Client: A phenylalanine juts from one helix of my target, the flagellar protein FliT from a Rhodospirillales bacterium, and my nanobody sits against it.

Target: MLTDLYAQLTRLHGDLQKLVAAPCRDDDAAQLFARIAAIERKIVTFPPETIDDAIIKLQMLRMEAGGDLPDWQRQMLGQVVSVLKREAGSRQPAAT

Starting nanobody: EVQLVESGGGLVQTGDSLRLSCAASGSTYGIKYMAWFRQAPGKQRELVARVSRDGDIGYADFAKVRFTISRDTAKQTVYLQMSSLRPEDTAVYYCAVLKFAADYWGQGTQVTVSS

Structure prediction before any mutation:
């Protein structure tokens, strides 16, 4: 499921950031680049099945483009993501 | 399809300084991180330092005081300046690059610090 893969990716990026302040690492820290790349490859190939999946793919495309996108393209992508997030939120079941 | 060429390793004495270089060539567009790792004999590979596309830098604790990572974006080259070297720093030092969905590694350069 794309949301699980994205959560794993987010954790690994956090682990990479934590290496700034932490002591010497075990095997897992030495493999962070390879693990991040592997999860990204899985996300690329996994088809989106929900609005949340589509949001994830668009956000990753937006972040990969980073500072290379002209401001108007970045604005348009942000507008689309905002609408999809609102639509996904309005589909949530009532709290029990 | 990024090629990484490391240089600058060698045999030095305790207290010496050494500068490692890693030149990236090929499809260097979209690099998210460039980093140095090291692997000592009988130990597992560990992160030394990394620099992001935006210039955010991180160091392992053992490297914070004695090592400096820097990047020349025009040359797509990352450097590791190592000072106050100790025998414990003896290792093969690897340059690594993270792009979206792909990681690339250099061949490694040996650093040996004698007492």
């Amino acid at each position: 499921m794309l949301t699980d893969l994205y959560a794993q990716l987010t954790r690994l990026h956090g682990d990479l950031q934590k290496l700034v302040a932490a002591p010497c690492r075990d095997d897992d820290a030495a493999q962070l680049f390879a693990r991040i790349a592997a999860i990204e490859r899985k996300i690329v190939t996994f088809p989106p099945e929900t609005i949340d999946d589509a949001i994830i793919k668009l956000q990753m495309l937006r972040m990969e483009a980073g500072g290379d996108l002209p401001d108007w393209q970045r604005q348009m992508l942000g507008q689309v993501v905002s609408v999809l997030k609102r639509e996904a939120g309005s589909r949530q079941p009532a709290a029990t | 399809e990024v090629q990484l060429v490391e240089s600058g390793g060698g045999l030095v004495q305790t207290g010496d300084s050494l500068r490692l270089s890693c030149a990236a060539s090929g499809s260097t567009y979209g690099i998210k991180y460039m980093a140095w790792f090291r692997q000592a004999p009988g130990k597992q590979r560990e992160l030394v330092a990394r620099v992001s596309r935006d210039g955010d830098i991180g160091y392992a604790d053992f490297a914070k005081v004695r090592f400096t990572i820097s990047r020349d974006t025009a040359k797509q080259t990352v450097y590791l300046q190592m000072s106050s070297l100790r025998p414990e720093d003896t290792a093969v030092y690897y340059c690594a690059v993270l792009k979206f969905a792909a990681d690339y590694w250099g061949q490694g350069t040996q650093v040996t610090v004698s007492s």

Consultant: That is target F33, numbering each chain sequentially rather than by an antibody scheme. Every structure and binding outcome here is computed, not measured.

Client: What verdict would you give the binder edits Y33N+A35L+L98Q+D103E? All four original residues touch target F33.

Consultant: Unfavourable; predicted binding goes down, and no reliable pose emerges. Trading tyrosine and leucine for amides probably strips greasy cover from that ring, though any of the edits could contribute.

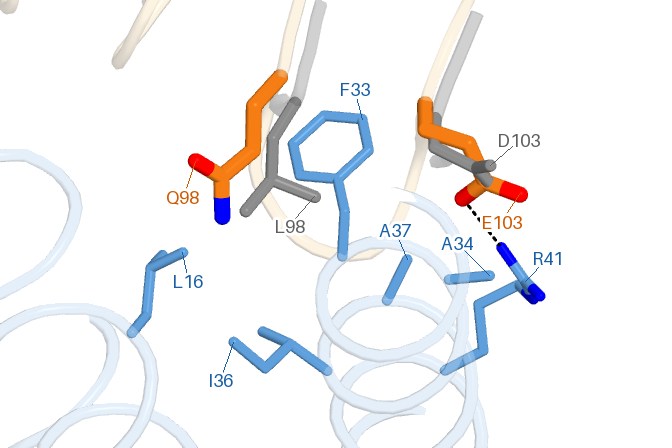
D103E and L98Q near target F33, I36 and A37, with old side chains gray, new ones orange and target residues blue. These views use one predicted model apiece and draw its polar contacts as dashes; some don't hold up in repeat predictions, and the text doesn't count them.

Client: Could Y29R+D56S+A102G+D103E give a tighter hold? Y29 hydrogen-bonds to target D68, D103 lies against target F33, A34 and A37, and the other two only graze FliT.

Consultant: No, the predicted hold stays similar. R29 forms a salt bridge with target D68, but E103 keeps only target A34. Gains and losses may cancel, and the starting design stays.

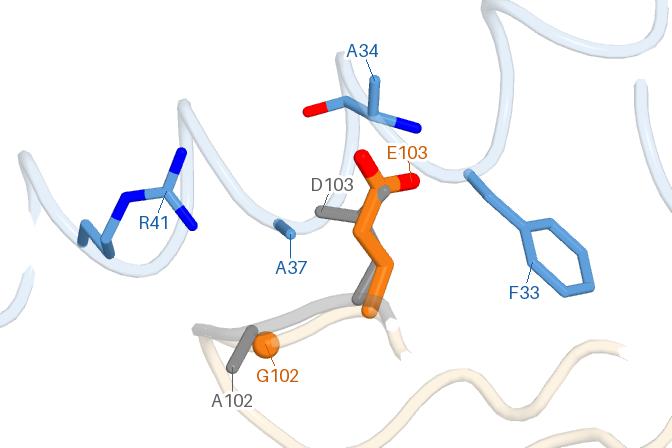
D103E and A102G beside target F33, A34, A37 and R41.

Client: Is K32H+K99Q+A101M+D103L expected to increase affinity? K32 pairs with target E40 and E64, K99 brushes E40, A101 meets target E40 and R41, and D103 rests on target F33, A34 and A37.

Consultant: Yes, an increase is expected, making this the best design so far. H32 hydrogen-bonds to target E40. M101 keeps the backbone hydrogen bonds to target E40 and R41 and also reaches V44. L103 covers target F33 and A34, where a hydrocarbon plausibly suits better than a charge. All four edits carry forward, with none individually credited.

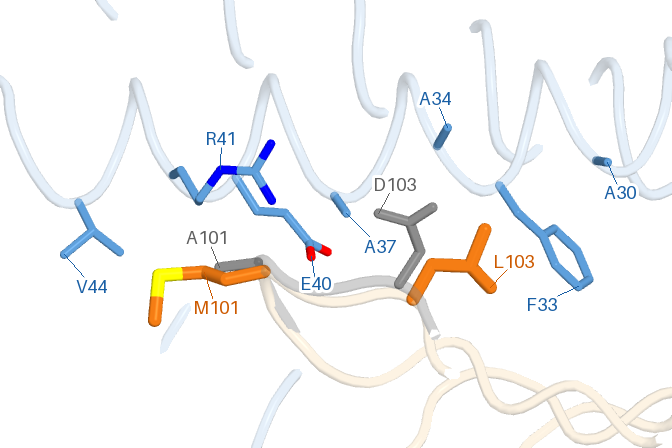
A101M and D103L with target F33, A34, E40, R41 and V44.

Client: What happens to binding if we go with Y33V+F100I+M101I? Y33 contacts target L16 and F33, F100 nestles among target E40, V44, M60 and E64, and M101 adjoins it.

Consultant: Predicted binding gets much weaker, with no dependable pose. Valine and isoleucine are hydrophobic, but branch close to the backbone and may lack the reach and shape needed here.

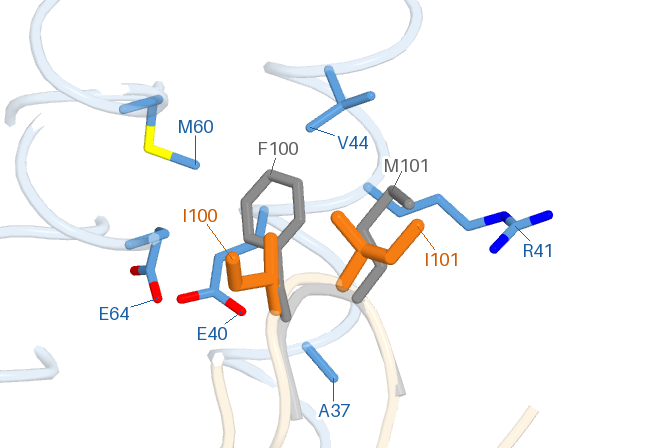
M101I and F100I near target E40, R41, V44 and M60.

Client: How do you judge G30W+Y33S+F100Y? G30 skims target E64, while Y33 and F100 cover the target's L16 and M60 patches respectively.

Consultant: Strongly unfavourable in the prediction, which cannot place the binder confidently. Serine removes a ring, tryptophan adds bulk where there was no side chain, and tyrosine brings a hydroxyl toward greasy residues. Any could be costly.

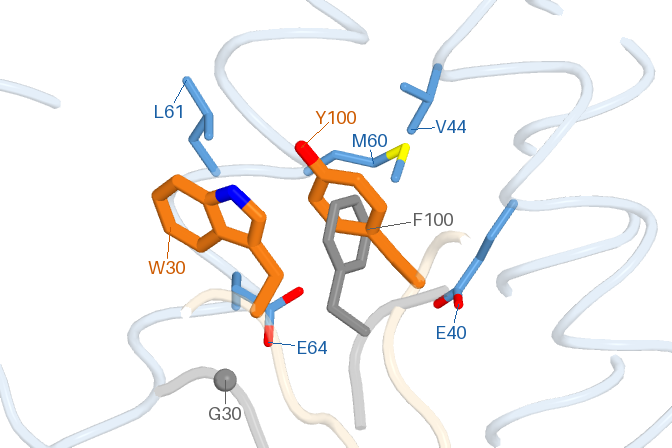
F100Y and G30W around target V44, M60 and E64.

Client: Could Y29L+Y33F+L98Y tighten the grip? Y29 now just brushes target D68, Y33 meets target L16 and F33, and L98 meets target F33 and I36.

Consultant: No, the modelled grip is far looser and the pose uncertain. Y33F removes only a hydroxyl, so crowding by tyrosine at 98 is a tempting explanation, but an untested one.

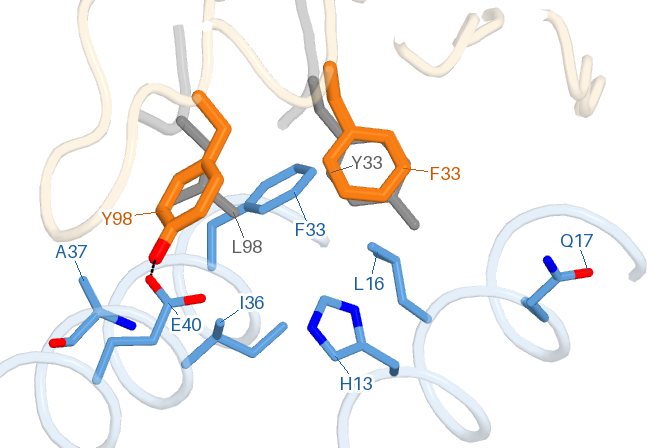
L98Y and Y33F near target L16, F33 and I36.

Client: Should we expect higher affinity from Y33R+R53Q+F100I? R53 hydrogen-bonds to the backbone of target M63, and the two rings lie on target L16 and M60, among others.

Consultant: No; a large decrease is expected, without a trustworthy pose. Both rings go, and a charge arrives beside a hydrophobic patch, which probably hurts.

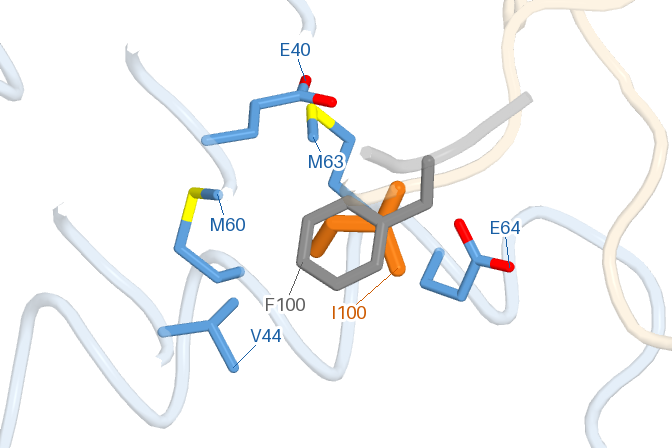
F100I among target E40, V44, M60 and E64.

Client: What does H32N+L98F+F100P+L103Q do? H32 hydrogen-bonds to target E40, both leucines touch target F33, and F100 reaches target V44 and M60.

Consultant: Predicted binding drops sharply, and no pose is convincing. Proline restricts the CDR3 backbone right beside M101's hydrogen bonds, while glutamine makes a greasy contact polar. Both are plausible causes.

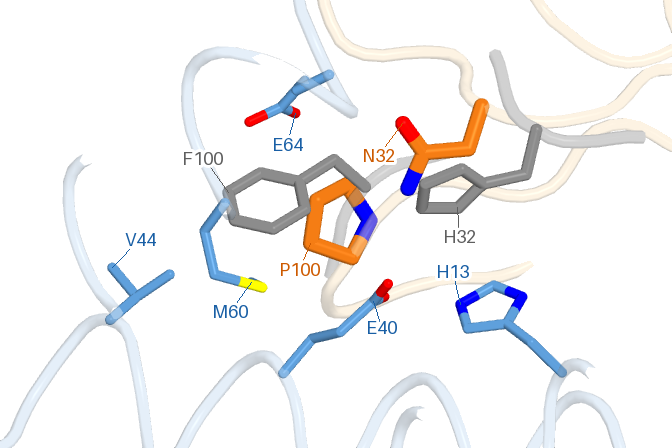
F100P and H32N near target E40, V44 and M60.

Client: What is your verdict on F100Y+A102T+L103F? F100 contacts target V44 and M60, A102 grazes target A37 and R41, and L103 lies on target F33 and A34.

Consultant: Very unfavourable; computed binding falls and the placement is unreliable. All three side chains grow, so CDR3 may no longer seat against the helix.

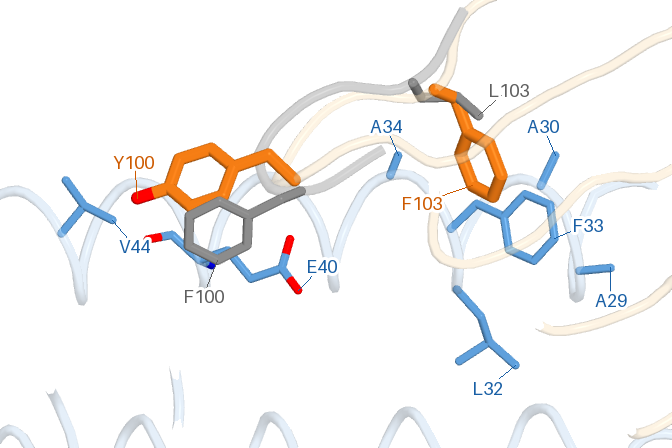
F100Y and L103F, laid onto the earlier design's pose, with target F33, A34, E40 and V44.

Client: Might Y29I+R53L+F100M+L103F hold tighter? Y29 skims target D68, R53 bonds to target M63's backbone, and F100 and L103 cover target V44 and F33 respectively.

Consultant: No, a much looser hold is predicted, with no settled pose. Leucine cannot make arginine's side-chain hydrogen bond, and flexible methionine may replace a flat ring poorly. Hydrophobicity alone seems insufficient.

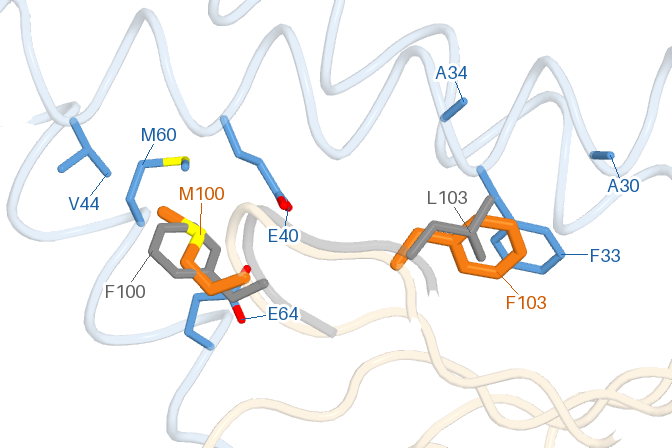
F100M and L103F with target F33, A34, V44 and M60.

Client: Is Y29R+F100H+L103R expected to raise affinity? Y29 is marginal at target D68, F100 sits between target E40 and E64, and L103 is on target F33.

Consultant: No; a steep decrease is expected, and the pose is undetermined. Despite the nearby acids, position 100 also faces target V44 and M60, which may disfavour polar histidine. Arginine at 103 likewise brings charge to a nonpolar patch.

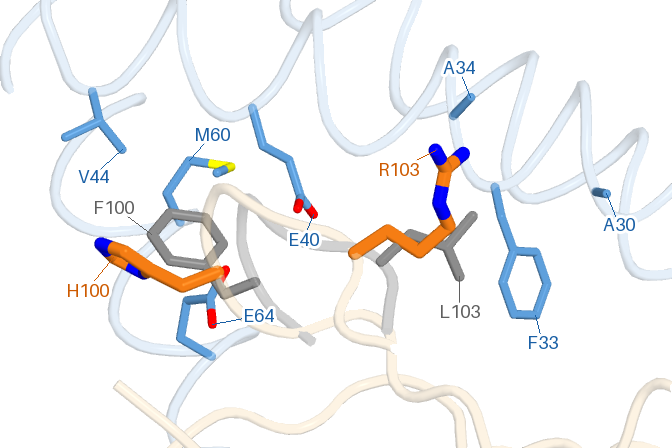
F100H and L103R near target F33, E40, V44 and E64.

Client: What happens with Y29R+I57L+A102G? Y29 grazes target D68, I57 has no persistent contact, and A102 brushes target A37 and R41.

Consultant: Predicted binding improves, and this becomes the best design so far. R29 forms a salt bridge with target E64, and binder H32 gains contact with target M63. L57 and G102 add no contacts, so the charge pair is the likeliest reason. Y29R and A102G also appeared in the neutral variant, so their company seems to matter.

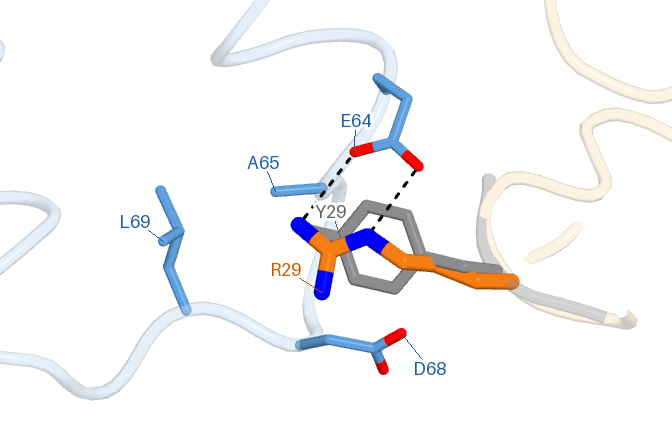
Y29R beside target E64, A65 and D68.

Client: How would you rate R29S+G58S+G102P? R29 pairs with target E64, G58 skims target V20, and G102 skims target A37 and R41.

Consultant: Highly unfavourable; predicted binding goes down and no firm pose remains. Serine cannot form the salt bridge, and replacing two glycines may forbid backbone shapes the loops need.

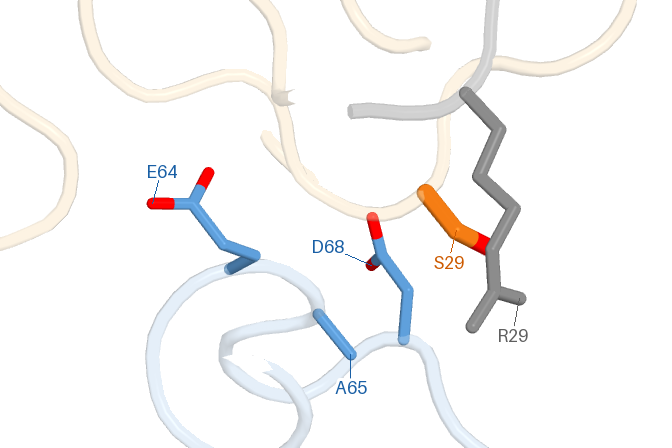
R29S near target E64, A65 and D68.

Client: Could R50L+Y59T+A96S strengthen the hold? R50 leans on target V20, Y59 just reaches it, and A96 has no lasting contact.

Consultant: Yes, a tighter hold is predicted, so all three join the best design so far. L50 touches target L19, V20 and F33, a greasy cluster that plausibly prefers leucine to arginine. T59 and S96 make only glancing contacts. Binder E46 gains a salt bridge with target R25, although binder R38 puts a like charge nearby and H32 loses target E40.

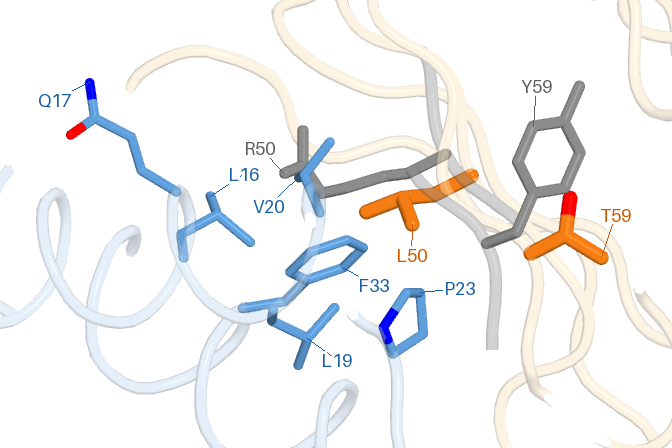
R50L and Y59T with target L19, V20, P23 and F33.

Client: Would you expect R29Y+L50I+M101Y to increase affinity? R29 pairs with target E64, L50 covers target L19, V20 and F33, and M101's backbone bonds to target E40 and R41.

Consultant: No; a large decrease is expected. Y29 rests on target D68 with no salt bridge, I50 misses target L19, and Y101 loses the backbone bond to target R41. These losses probably add up.

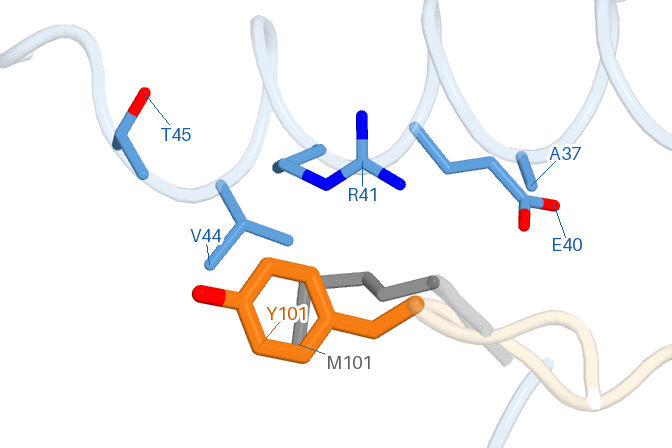
M101Y near target E40, R41 and V44.

Client: What follows from Y33V+G58L+L98F+G102T? Y33 now meets target L16 and V20, L98 meets target F33 and I36, and both glycines lie at the margins.

Consultant: Modelled binding gets far weaker, with no credible pose. Shrinking position 33 may leave a gap, while enlarging the other three may cause crowding.

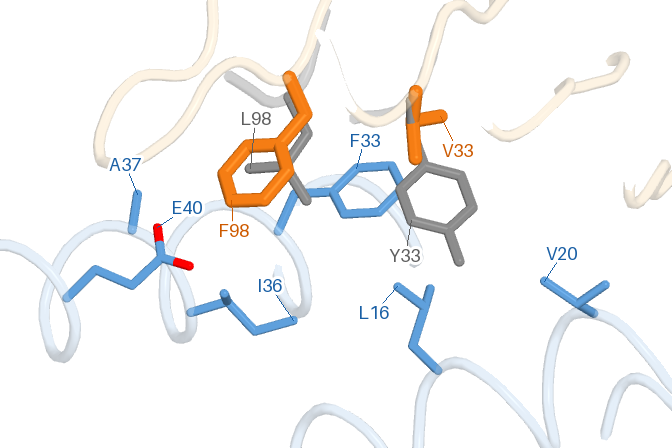
L98F and Y33V near target L16, V20, F33 and I36.

Client: What verdict does T59S+S96A+L98I+L103I get? T59 grazes target P23, S96 grazes target F33, and both leucines press on that ring.

Consultant: Strongly unfavourable in the prediction. Both isoleucines still touch target F33, but I98 misses target I36. Binder A35 loses the ring too, and the salt bridge to target R25 disappears. Altered branching may shift the whole fit, though the contacts only partly explain so large a drop.

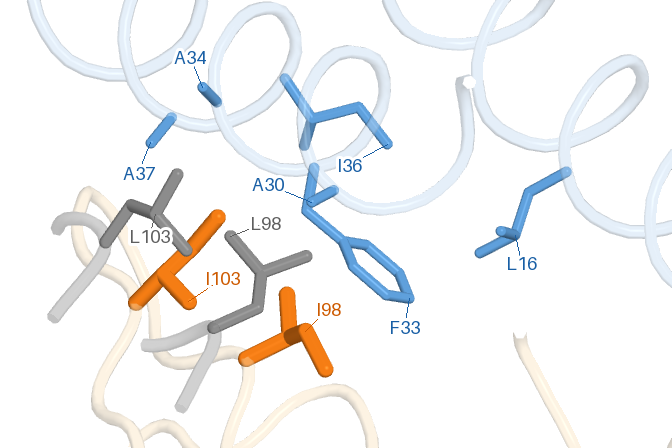
L103I and L98I with target F33, A34 and I36.

Client: Could A35V+R53N+T59S bind more tightly? A35 touches target F33, R53 now hydrogen-bonds to target A65's backbone, and T59 skims target P23.

Consultant: No, the predicted hold is looser. Shorter N53 loses the hydrogen bond and merely brushes target G67. V35 keeps target F33, but binder L50 loses both that ring and target L19, perhaps displaced by the extra bulk.

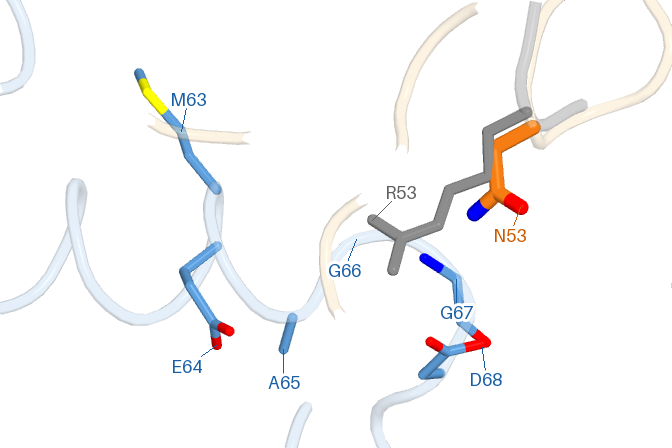
R53N beside target A65, G66 and G67.

Client: Which design comes out best overall?

Consultant: The one carrying Y29R+K32H+R50L+I57L+Y59T+A96S+K99Q+A101M+A102G+D103L. It is predicted to bind far better than the start, with moderate confidence in its interface.

Final nanobody: EVQLVESGGGLVQTGDSLRLSCAASGSTRGIHYMAWFRQAPGKQRELVALVSRDGDLGTADFAKVRFTISRDTAKQTVYLQMSSLRPEDTAVYYCSVLQFMGLYWGQGTQVTVSS

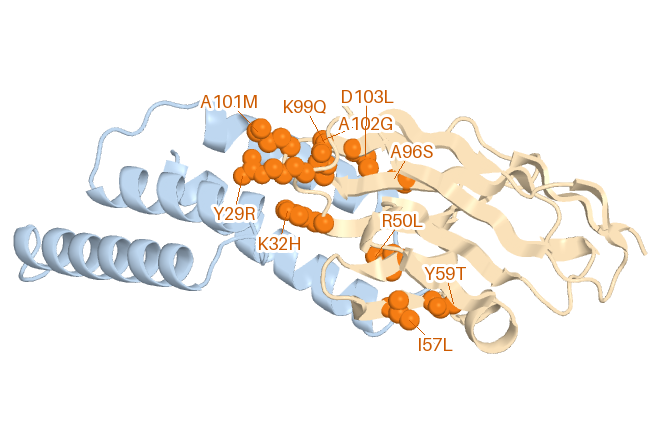
The whole final complex, with the target pale blue, the binder pale orange and side chains that differ from the start as orange spheres.

Client: So what does this target want from a binder?

Consultant: The predictions favour a fitted hydrophobic cover over target F33 and its neighbours: binder leucines at 50, 98 and 103, a small alanine at 35, and framework F37. They favour Y33 on target L16 and V20, F100 against target V44 and M60, and M101 reaching V44 while its backbone bonds to target E40 and R41.

At the rim, they favour binder R29 pairing with target E64, a long hydrogen-bond donor such as R53 reaching the target's backbone, and binder E46 opposite target R25.

They argue against charge on the greasy patches, isoleucine in place of those leucines, and bulk or proline at 102. Every variant replacing binder Y33, L98 or F100 is predicted to bind worse. Since those edits always come with others, they are the residues to keep first, without proof that each is indispensable.